# Fitting a minibinder to a CdiI immunity protein

A site that mixes carboxylates with aromatic rings poses a chemical problem: a binder must cover the rings while compensating any charges it removes from water. The target here, a CdiI immunity protein domain-containing protein from Neisseria, presents such a site to a 68-residue minibinder. All structures and outcomes below are computed predictions, untested by experiment.

Target sequence: MKKDFIVYGQEQRDIVAGGISAVAAVLLEGSEESKRSLLFCLDYYLDPYYGCLHPDSDGIFILLQQCFLTEPSSEVRADIMQLLSDYCDCPLDVLRRYLPDVPKEWREDVLRLLAEP

Starting binder: GDFEFPSAEARRRYRAFRRAFRREGPEEAVRALLELLREIEDREEREFVLEAAREYLAINGYSYEELR

Structure prediction before any mutation:
């Protein structure tokens, strides 16, 4: 039986507690591994039913859309898309505005996300 | 909730359970959970996902045992 997972811990929780500036620094300038660890940590801070929703969660959803447009790694893009798909109820205005700039391989997935209620 | 999930697949299934709870409510979430658990090959992974889901339900005032 194989067990593996992306690892995160107190370092990532401290980055989230540092606010949107600290999160942005990692998501824009960090290594792929650091980005993925932080994105999996955010899974606990973007769910309104988990009891620890980040006070700037709307700003984080805006940031995630911005990062999606510039991110070179398909794995990191997929992690971002999963968070937006799972948790975001906002209008996703950045993806709507910059839809022509979305990579073609992601265009259909983004259109599906934009059509959700 | 730290880096405790035993695999990416177990985490993906737990996230699907939470999405079902958010969008469809606790009864549909438990129904979806039972289907997802049958697909997990490793007994320890199944138990981990179930306990995570039970805690999530409890945080929101629901009992897995009453809903299943």
């Amino acid at each position: 039986m194989k067990k593996d997972f992306i690892v995160y811990g107190q370092e990532q929780r401290d980055i989230v507690a540092g606010g949107i500036s600290a999160v942005a620094a990692v998501l824009l300038e960090g290594s792929e591994e650091s980005k993925r660890s932080l994105l999996f940590c955010l899974d606990y801070y973007l769910d309104p039913y988990y009891g620890c929703l980040h006070p700037d969660s709307d700003g984080i959803f805006i940031l995630l859309q911005q990062c999606f447009l510039t991110e070179p790694s398909s794995e990191v893009r997929a992690d971002i898309m999963q968070l937006l798909s799972d948790y975001c109820d906002c209008p996703l205005d950045v993806l709507r505005r910059y839809l022509p700039d979305v990579p073609k391989e992601w265009r259909e997935d983004v259109l599906r996300l934009l059509a959700e209620p | 909730g730290d880096f405790e999930f035993p695999s990416a697949e177990a985490r993906r299934r737990y996230r699907a359970f939470r999405r079902a709870f958010r969008r469809e409510g606790p009864e549909e979430a438990v129904r979806a959970l039972l289907e997802l658990l049958r697909e997990i090959e490793d007994r320890e992974e199944r138990e981990f996902v179930l306990e995570a889901a039970r805690e999530y339900l409890a945080i929101n005032g629901y009992s897995y045992e009453e809903l299943r």

Each trial makes substitutions in the parent sequence, meaning the best binder so far.

## Trial 1: D2L, F5Y

Swapping in D2L and F5Y is predicted to leave a weaker binder. Leucine cannot keep the salt bridge from binder Asp2 to target Arg13, a plausible cost, although the variant has no reliable pose and F5Y may contribute.

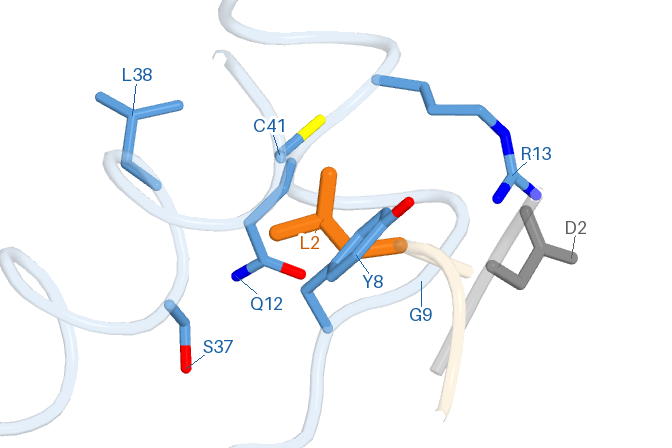
D2L overlaid on the parent pose near target Tyr8 and Arg13, with the old side chain gray, the new orange and target residues blue. In every panel, a dashed line is a polar contact in that particular model; the description keeps to bonds found in a majority of the models.

## Trial 2: G1Q

Should G1Q be adopted, the target is expected to be held about equally tightly. Binder Gly1 makes a backbone hydrogen bond to target Tyr8, which glutamine only grazes. That bond appears dispensable, and the parent sequence stays.

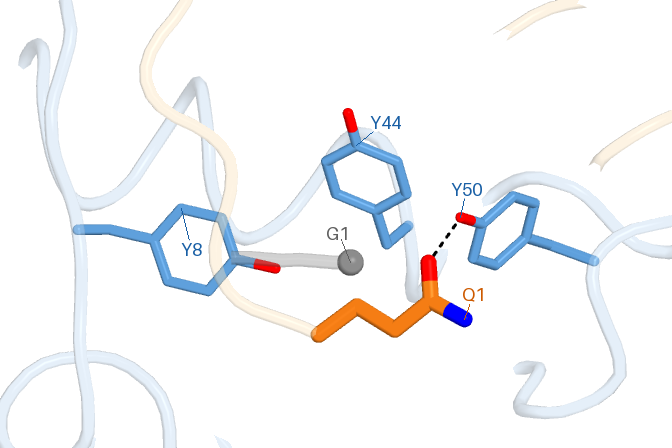
G1Q with target Tyr8, Tyr44 and Tyr50.

## Trial 3: R18K, E41D, E45G, N60S

For predicted binding, combining R18K, E41D, E45G and N60S is harmful. Binder Arg18 pairs with target Asp43 and Asp47, while binder Asn60 hydrogen-bonds to the backbone of target Tyr49. Either contact could suffer, or glycine could loosen the binder's third helix; the uncertain pose leaves this open.

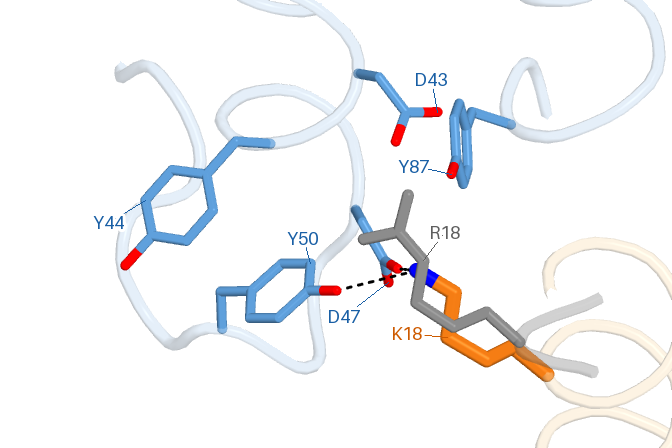
R18K with target Asp43, Asp47 and Tyr87.

## Trial 4: R23H

The R23H variant shows reduced predicted binding and no dependable pose. Binder Arg23, in the first helix, reaches target Glu116 and the backbone of target Ser85. Histidine, shorter and mostly neutral, probably cannot do the same.

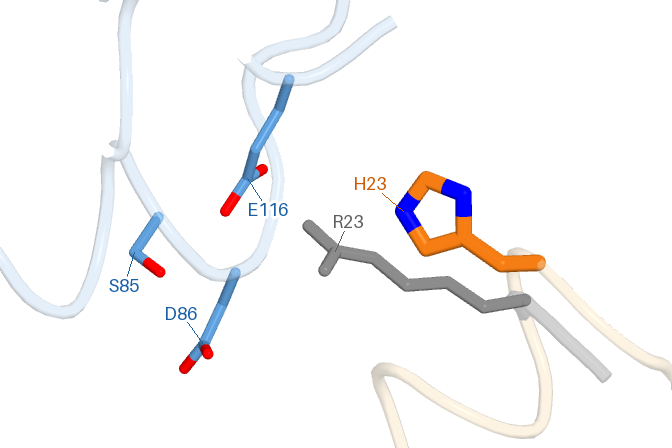
R23H with target Ser85, Asp86 and Glu116.

## Trial 5: R23Y

Following R23Y, the modelled complex is less stable, and its geometry is uncertain. Tyrosine can donate a hydrogen bond but cannot replace the salt bridge to target Glu116, again suggesting that charge helps here in this parent sequence.

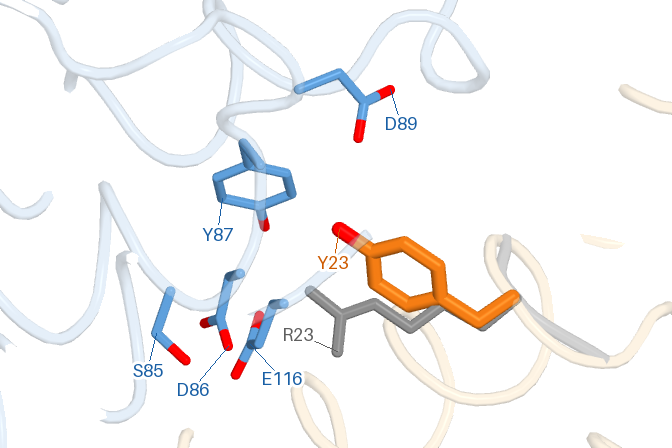
R23Y overlaid on the parent pose near target Ser85 and Glu116.

## Trial 6: R18H, E45W

According to the prediction, the R18H and E45W variant binds worse than the parent sequence. It cannot be placed reliably, but binder Glu45 has no steady target contact, so the likelier cause is the charge lost beside target Asp43 and Asp47.

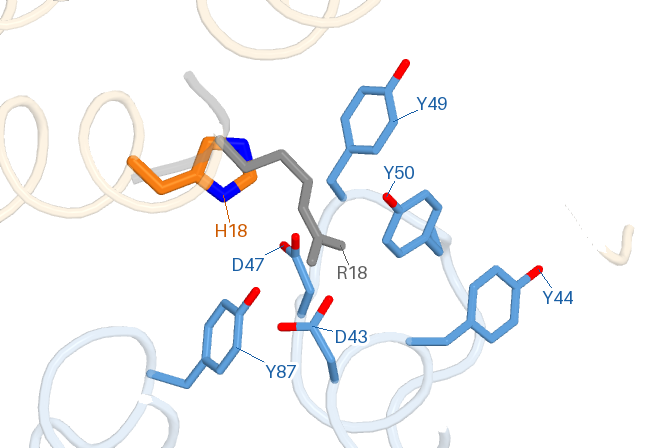
R18H with target Asp43, Asp47 and Tyr87.

## Trial 7: R19E

Swapping in R19E is predicted to leave a far weaker binder, without a settled pose. Binder Arg19, in the first helix, hydrogen-bonds to target Ser85 and pairs with target Asp86. Glutamate presumably turns that attraction into repulsion.

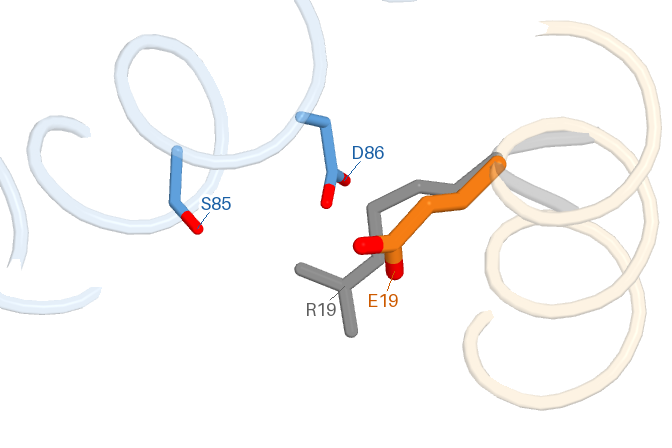
R19E overlaid on the parent pose near target Ser85 and Asp86.

## Trial 8: D2L, R18A

Should D2L and R18A be adopted, the target is expected to be held far more weakly. No clear pose emerges. Neither new side chain can form the original salt bridges, to target Arg13 and to target Asp43 and Asp47 respectively, and both losses may matter.

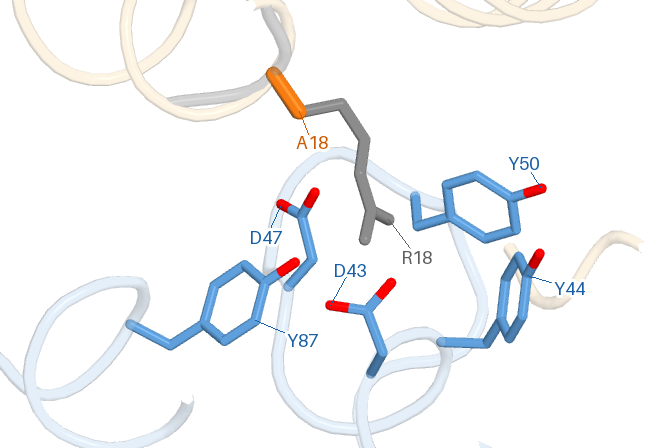
R18A overlaid on the parent pose near target Asp43 and Asp47.

## Trial 9: R18N, F21Y

For predicted binding, R18N with F21Y is harmful and leaves the pose unresolved. Asparagine lacks arginine's reach and charge, while F21Y adds a hydroxyl to a ring resting against target Tyr49. Their effects cannot be separated.

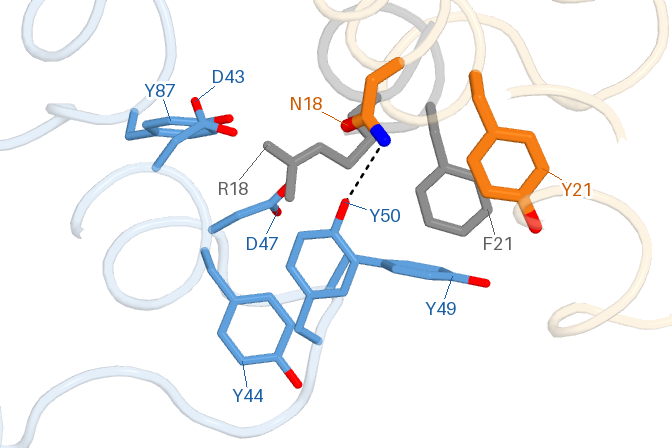
R18N and F21Y with target Asp43, Asp47 and Tyr49.

## Trial 10: R18K, Y62Q

The R18K and Y62Q variant shows greatly improved predicted binding and becomes the parent sequence. Binder Lys18 keeps the salt bridges to target Asp43 and Asp47 and the hydrogen bond to target Tyr87, and adds packing against target Tyr50. Binder Tyr14 gains a hydrogen bond to that same tyrosine, while binder Arg23 loses its bond to target Ser85.

Binder loop position 62 makes no steady contact before or after, yet could act indirectly, so neither substitution earns sole credit. The setback in trial 3 now seems more likely due to lysine's companion substitutions.

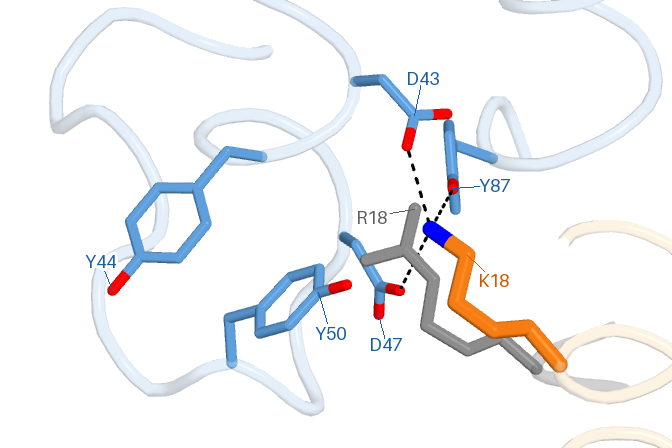
R18K with target Asp43, Asp47, Tyr50 and Tyr87.

## Trial 11: P6W, S7E, R11V, Y14W

Following P6W, S7E, R11V and Y14W, the modelled complex is far less stable, with no trustworthy pose. Y14W removes the hydroxyl that bonds to target Tyr50. Valine may also weaken the first helix beside target Phe40, and binder Glu7 may repel target Asp4.

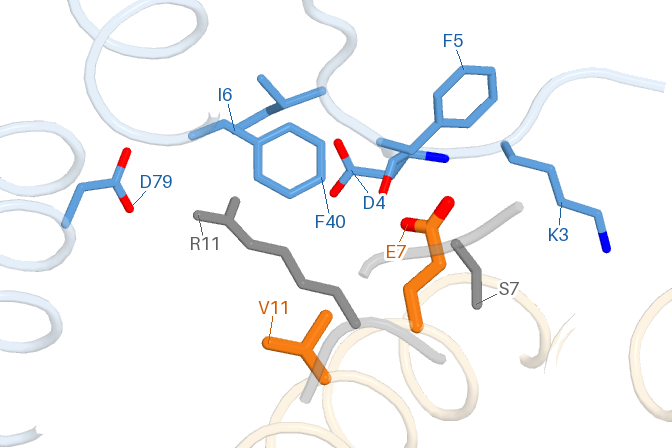
R11V and S7E overlaid on the parent pose near target Asp4 and Phe40.

## Trial 12: R11Y, Y14W

According to the prediction, the R11Y and Y14W variant binds worse than the parent sequence. Binder position 11 still lies against target Phe40, but binder Trp14 only brushes target Tyr50. The lost hydrogen bond, the larger ring or R11Y could each be responsible.

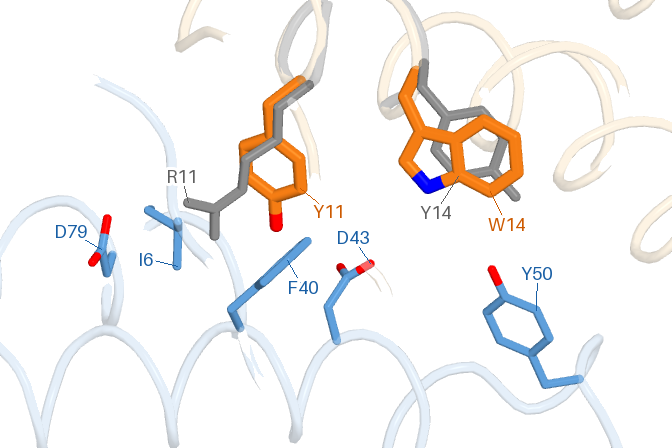
R11Y and Y14W with target Phe40, Asp43 and Tyr50.

## Trial 13: E4A

Swapping in E4A is predicted to give a stronger binder, and the substitution is carried forward. In the binder's N-terminal loop, glutamate and alanine both rest against target Phe5 and Val7, so the contacts do not explain the gain. Alanine may avoid the cost of holding a carboxylate against nonpolar groups.

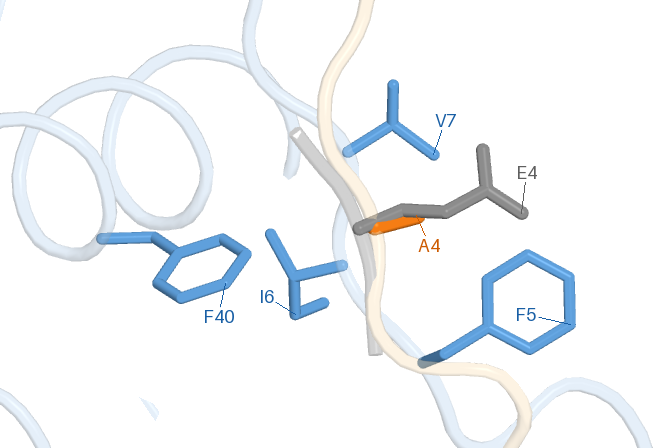
E4A with target Phe5 and Val7.

## Trial 14: G1A, F5W, R22Q, R23H

Should G1A, F5W, R22Q and R23H be adopted, the target is expected to be held far more weakly. Binder Gln22 hydrogen-bonds to target Asp47 but forfeits arginine's salt bridge to target Asp86, plausibly a poor exchange. The binder's N-terminus also loses its bond to target Arg13 and its packing with target Val7, although binder Trp5 still meets target Phe40.

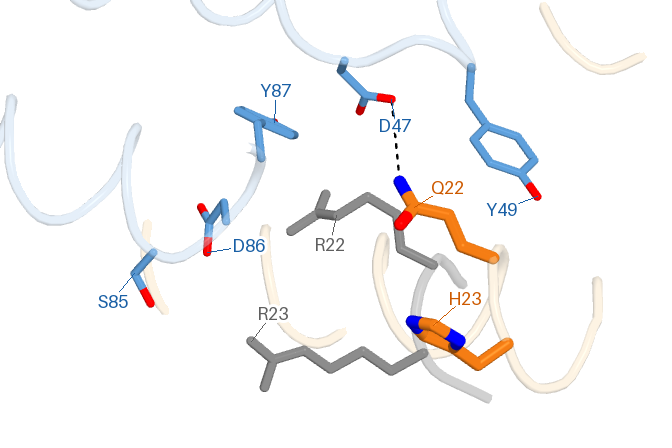
R22Q and R23H with target Asp47, Tyr49, Ser85 and Asp86.

## Trial 15: F3Y, E9R, Y14F, R15Q

For predicted binding, combining F3Y, E9R, Y14F and R15Q is beneficial, and all four enter the parent sequence. Binder Tyr3 preserves the contacts with target Tyr8 and Phe40, and binder Arg9 makes no steady contact. Binder Gln15 bonds to target Asp43, leaving arginine's partners, target Gln82 and Asp86. Binder Arg11 now bonds to target Gln82 and no longer sits near the like-charged target Arg36.

This rearrangement may explain the gain, though no substitution is isolated. Binder Phe14 cannot hydrogen-bond to target Tyr50, so that bond appears nonessential.

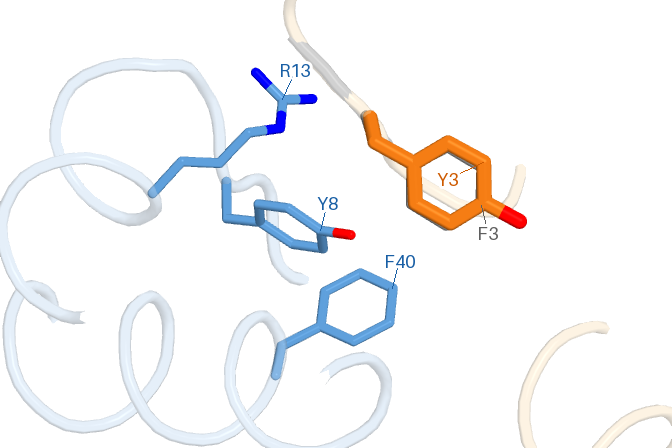
F3Y with target Tyr8, Arg13 and Phe40.

## Trial 16: A8S, R11Y, Q15R, L36I

The A8S, R11Y, Q15R and L36I variant shows reduced predicted binding. Binder positions 11 and 15 exchange partners, with Tyr11 bonding to target Asp43 and Arg15 to target Gln82. Binder Arg19 loses its packing against target Asp86, suggesting that the exchange disturbs neighbouring contacts.

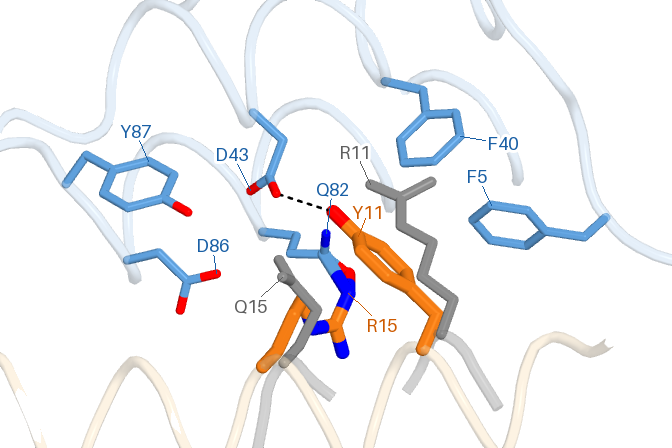
R11Y and Q15R with target Phe40, Asp43 and Gln82.

## Trial 17: A4R, R11Y, K18R, R38E

Following A4R, R11Y, K18R and R38E, the modelled complex is less stable. Binder Arg18 reproduces lysine's contacts, so the cause probably lies elsewhere. Binder positions 4, 5, 8 and 19 lose packing against target Phe5, Phe40, Asp4 and Asp86, respectively.

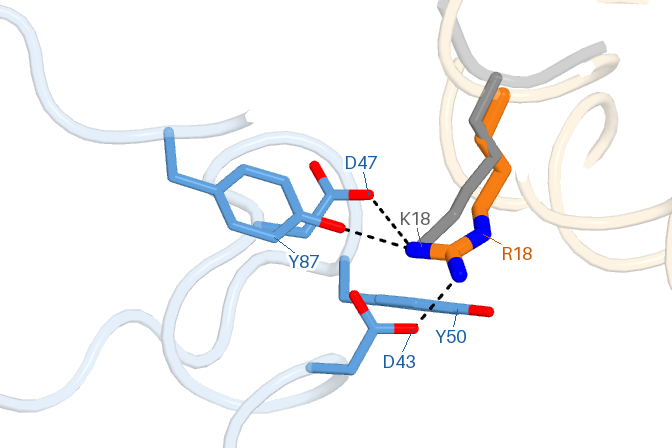
K18R with target Asp43, Asp47, Tyr50 and Tyr87.

## Trial 18: D2N, A8T

According to the prediction, the D2N and A8T variant binds worse than the parent sequence. Binder Asn2 still touches target Val7, while binder Thr8 hydrogen-bonds to target Asp4 without alanine's packing. A branched side chain may fit poorly at this helix start, though the charge lost at position 2 could also matter.

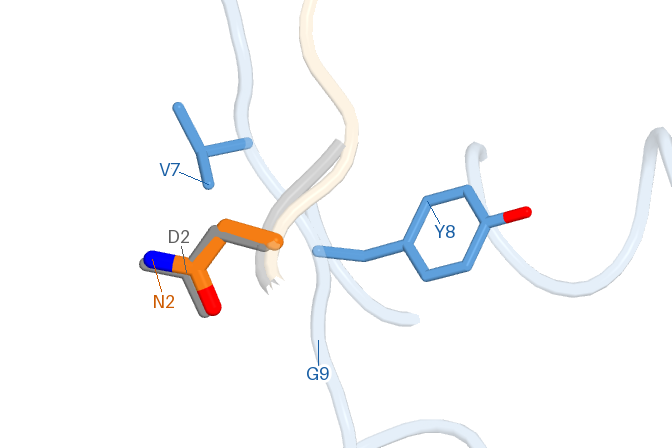
D2N with target Val7, Tyr8 and Gly9.

## What the target asks of a binder

The best design comes from trial 15 and is predicted to bind far better than the starting binder. It carries F3Y, E4A, E9R, Y14F, R15Q, R18K and Y62Q.

Final binder: GDYAFPSARARRRFQAFKRAFRREGPEEAVRALLELLREIEDREEREFVLEAAREYLAINGQSYEELR

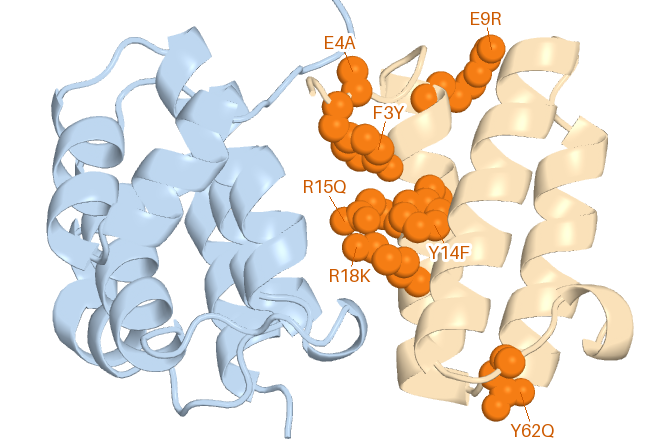
The final complex, with the target pale blue, the binder pale orange and side chains that differ from the start as orange spheres.

The predictions favor long, positive side chains on the binder's first helix: Lys18 against target Asp43 and Asp47, and Arg19 and Arg22 against target Asp86. Beside them, binder Arg11 and neutral Gln15 supply hydrogen bonds. Binder Phe21, Tyr56, Ile59 and Asn60 cover the patch formed by target Tyr49 and Tyr50. Near the binder's N-terminus, the favored arrangement has aromatic rings at positions 3 and 5 against target Phe40, alanines at 4 and 8, and backbone hydrogen bonds to target Tyr8 and Asp4.

The clearest things to avoid are glutamate at binder position 19 and, less severely, at position 4. Replacing binder Arg23 with histidine or tyrosine is also unfavorable in the starting design. On the weaker evidence of combined substitutions, the predictions disfavor neutral residues at binder positions 18 and 22, tyrosine at 11 and tryptophan at 14.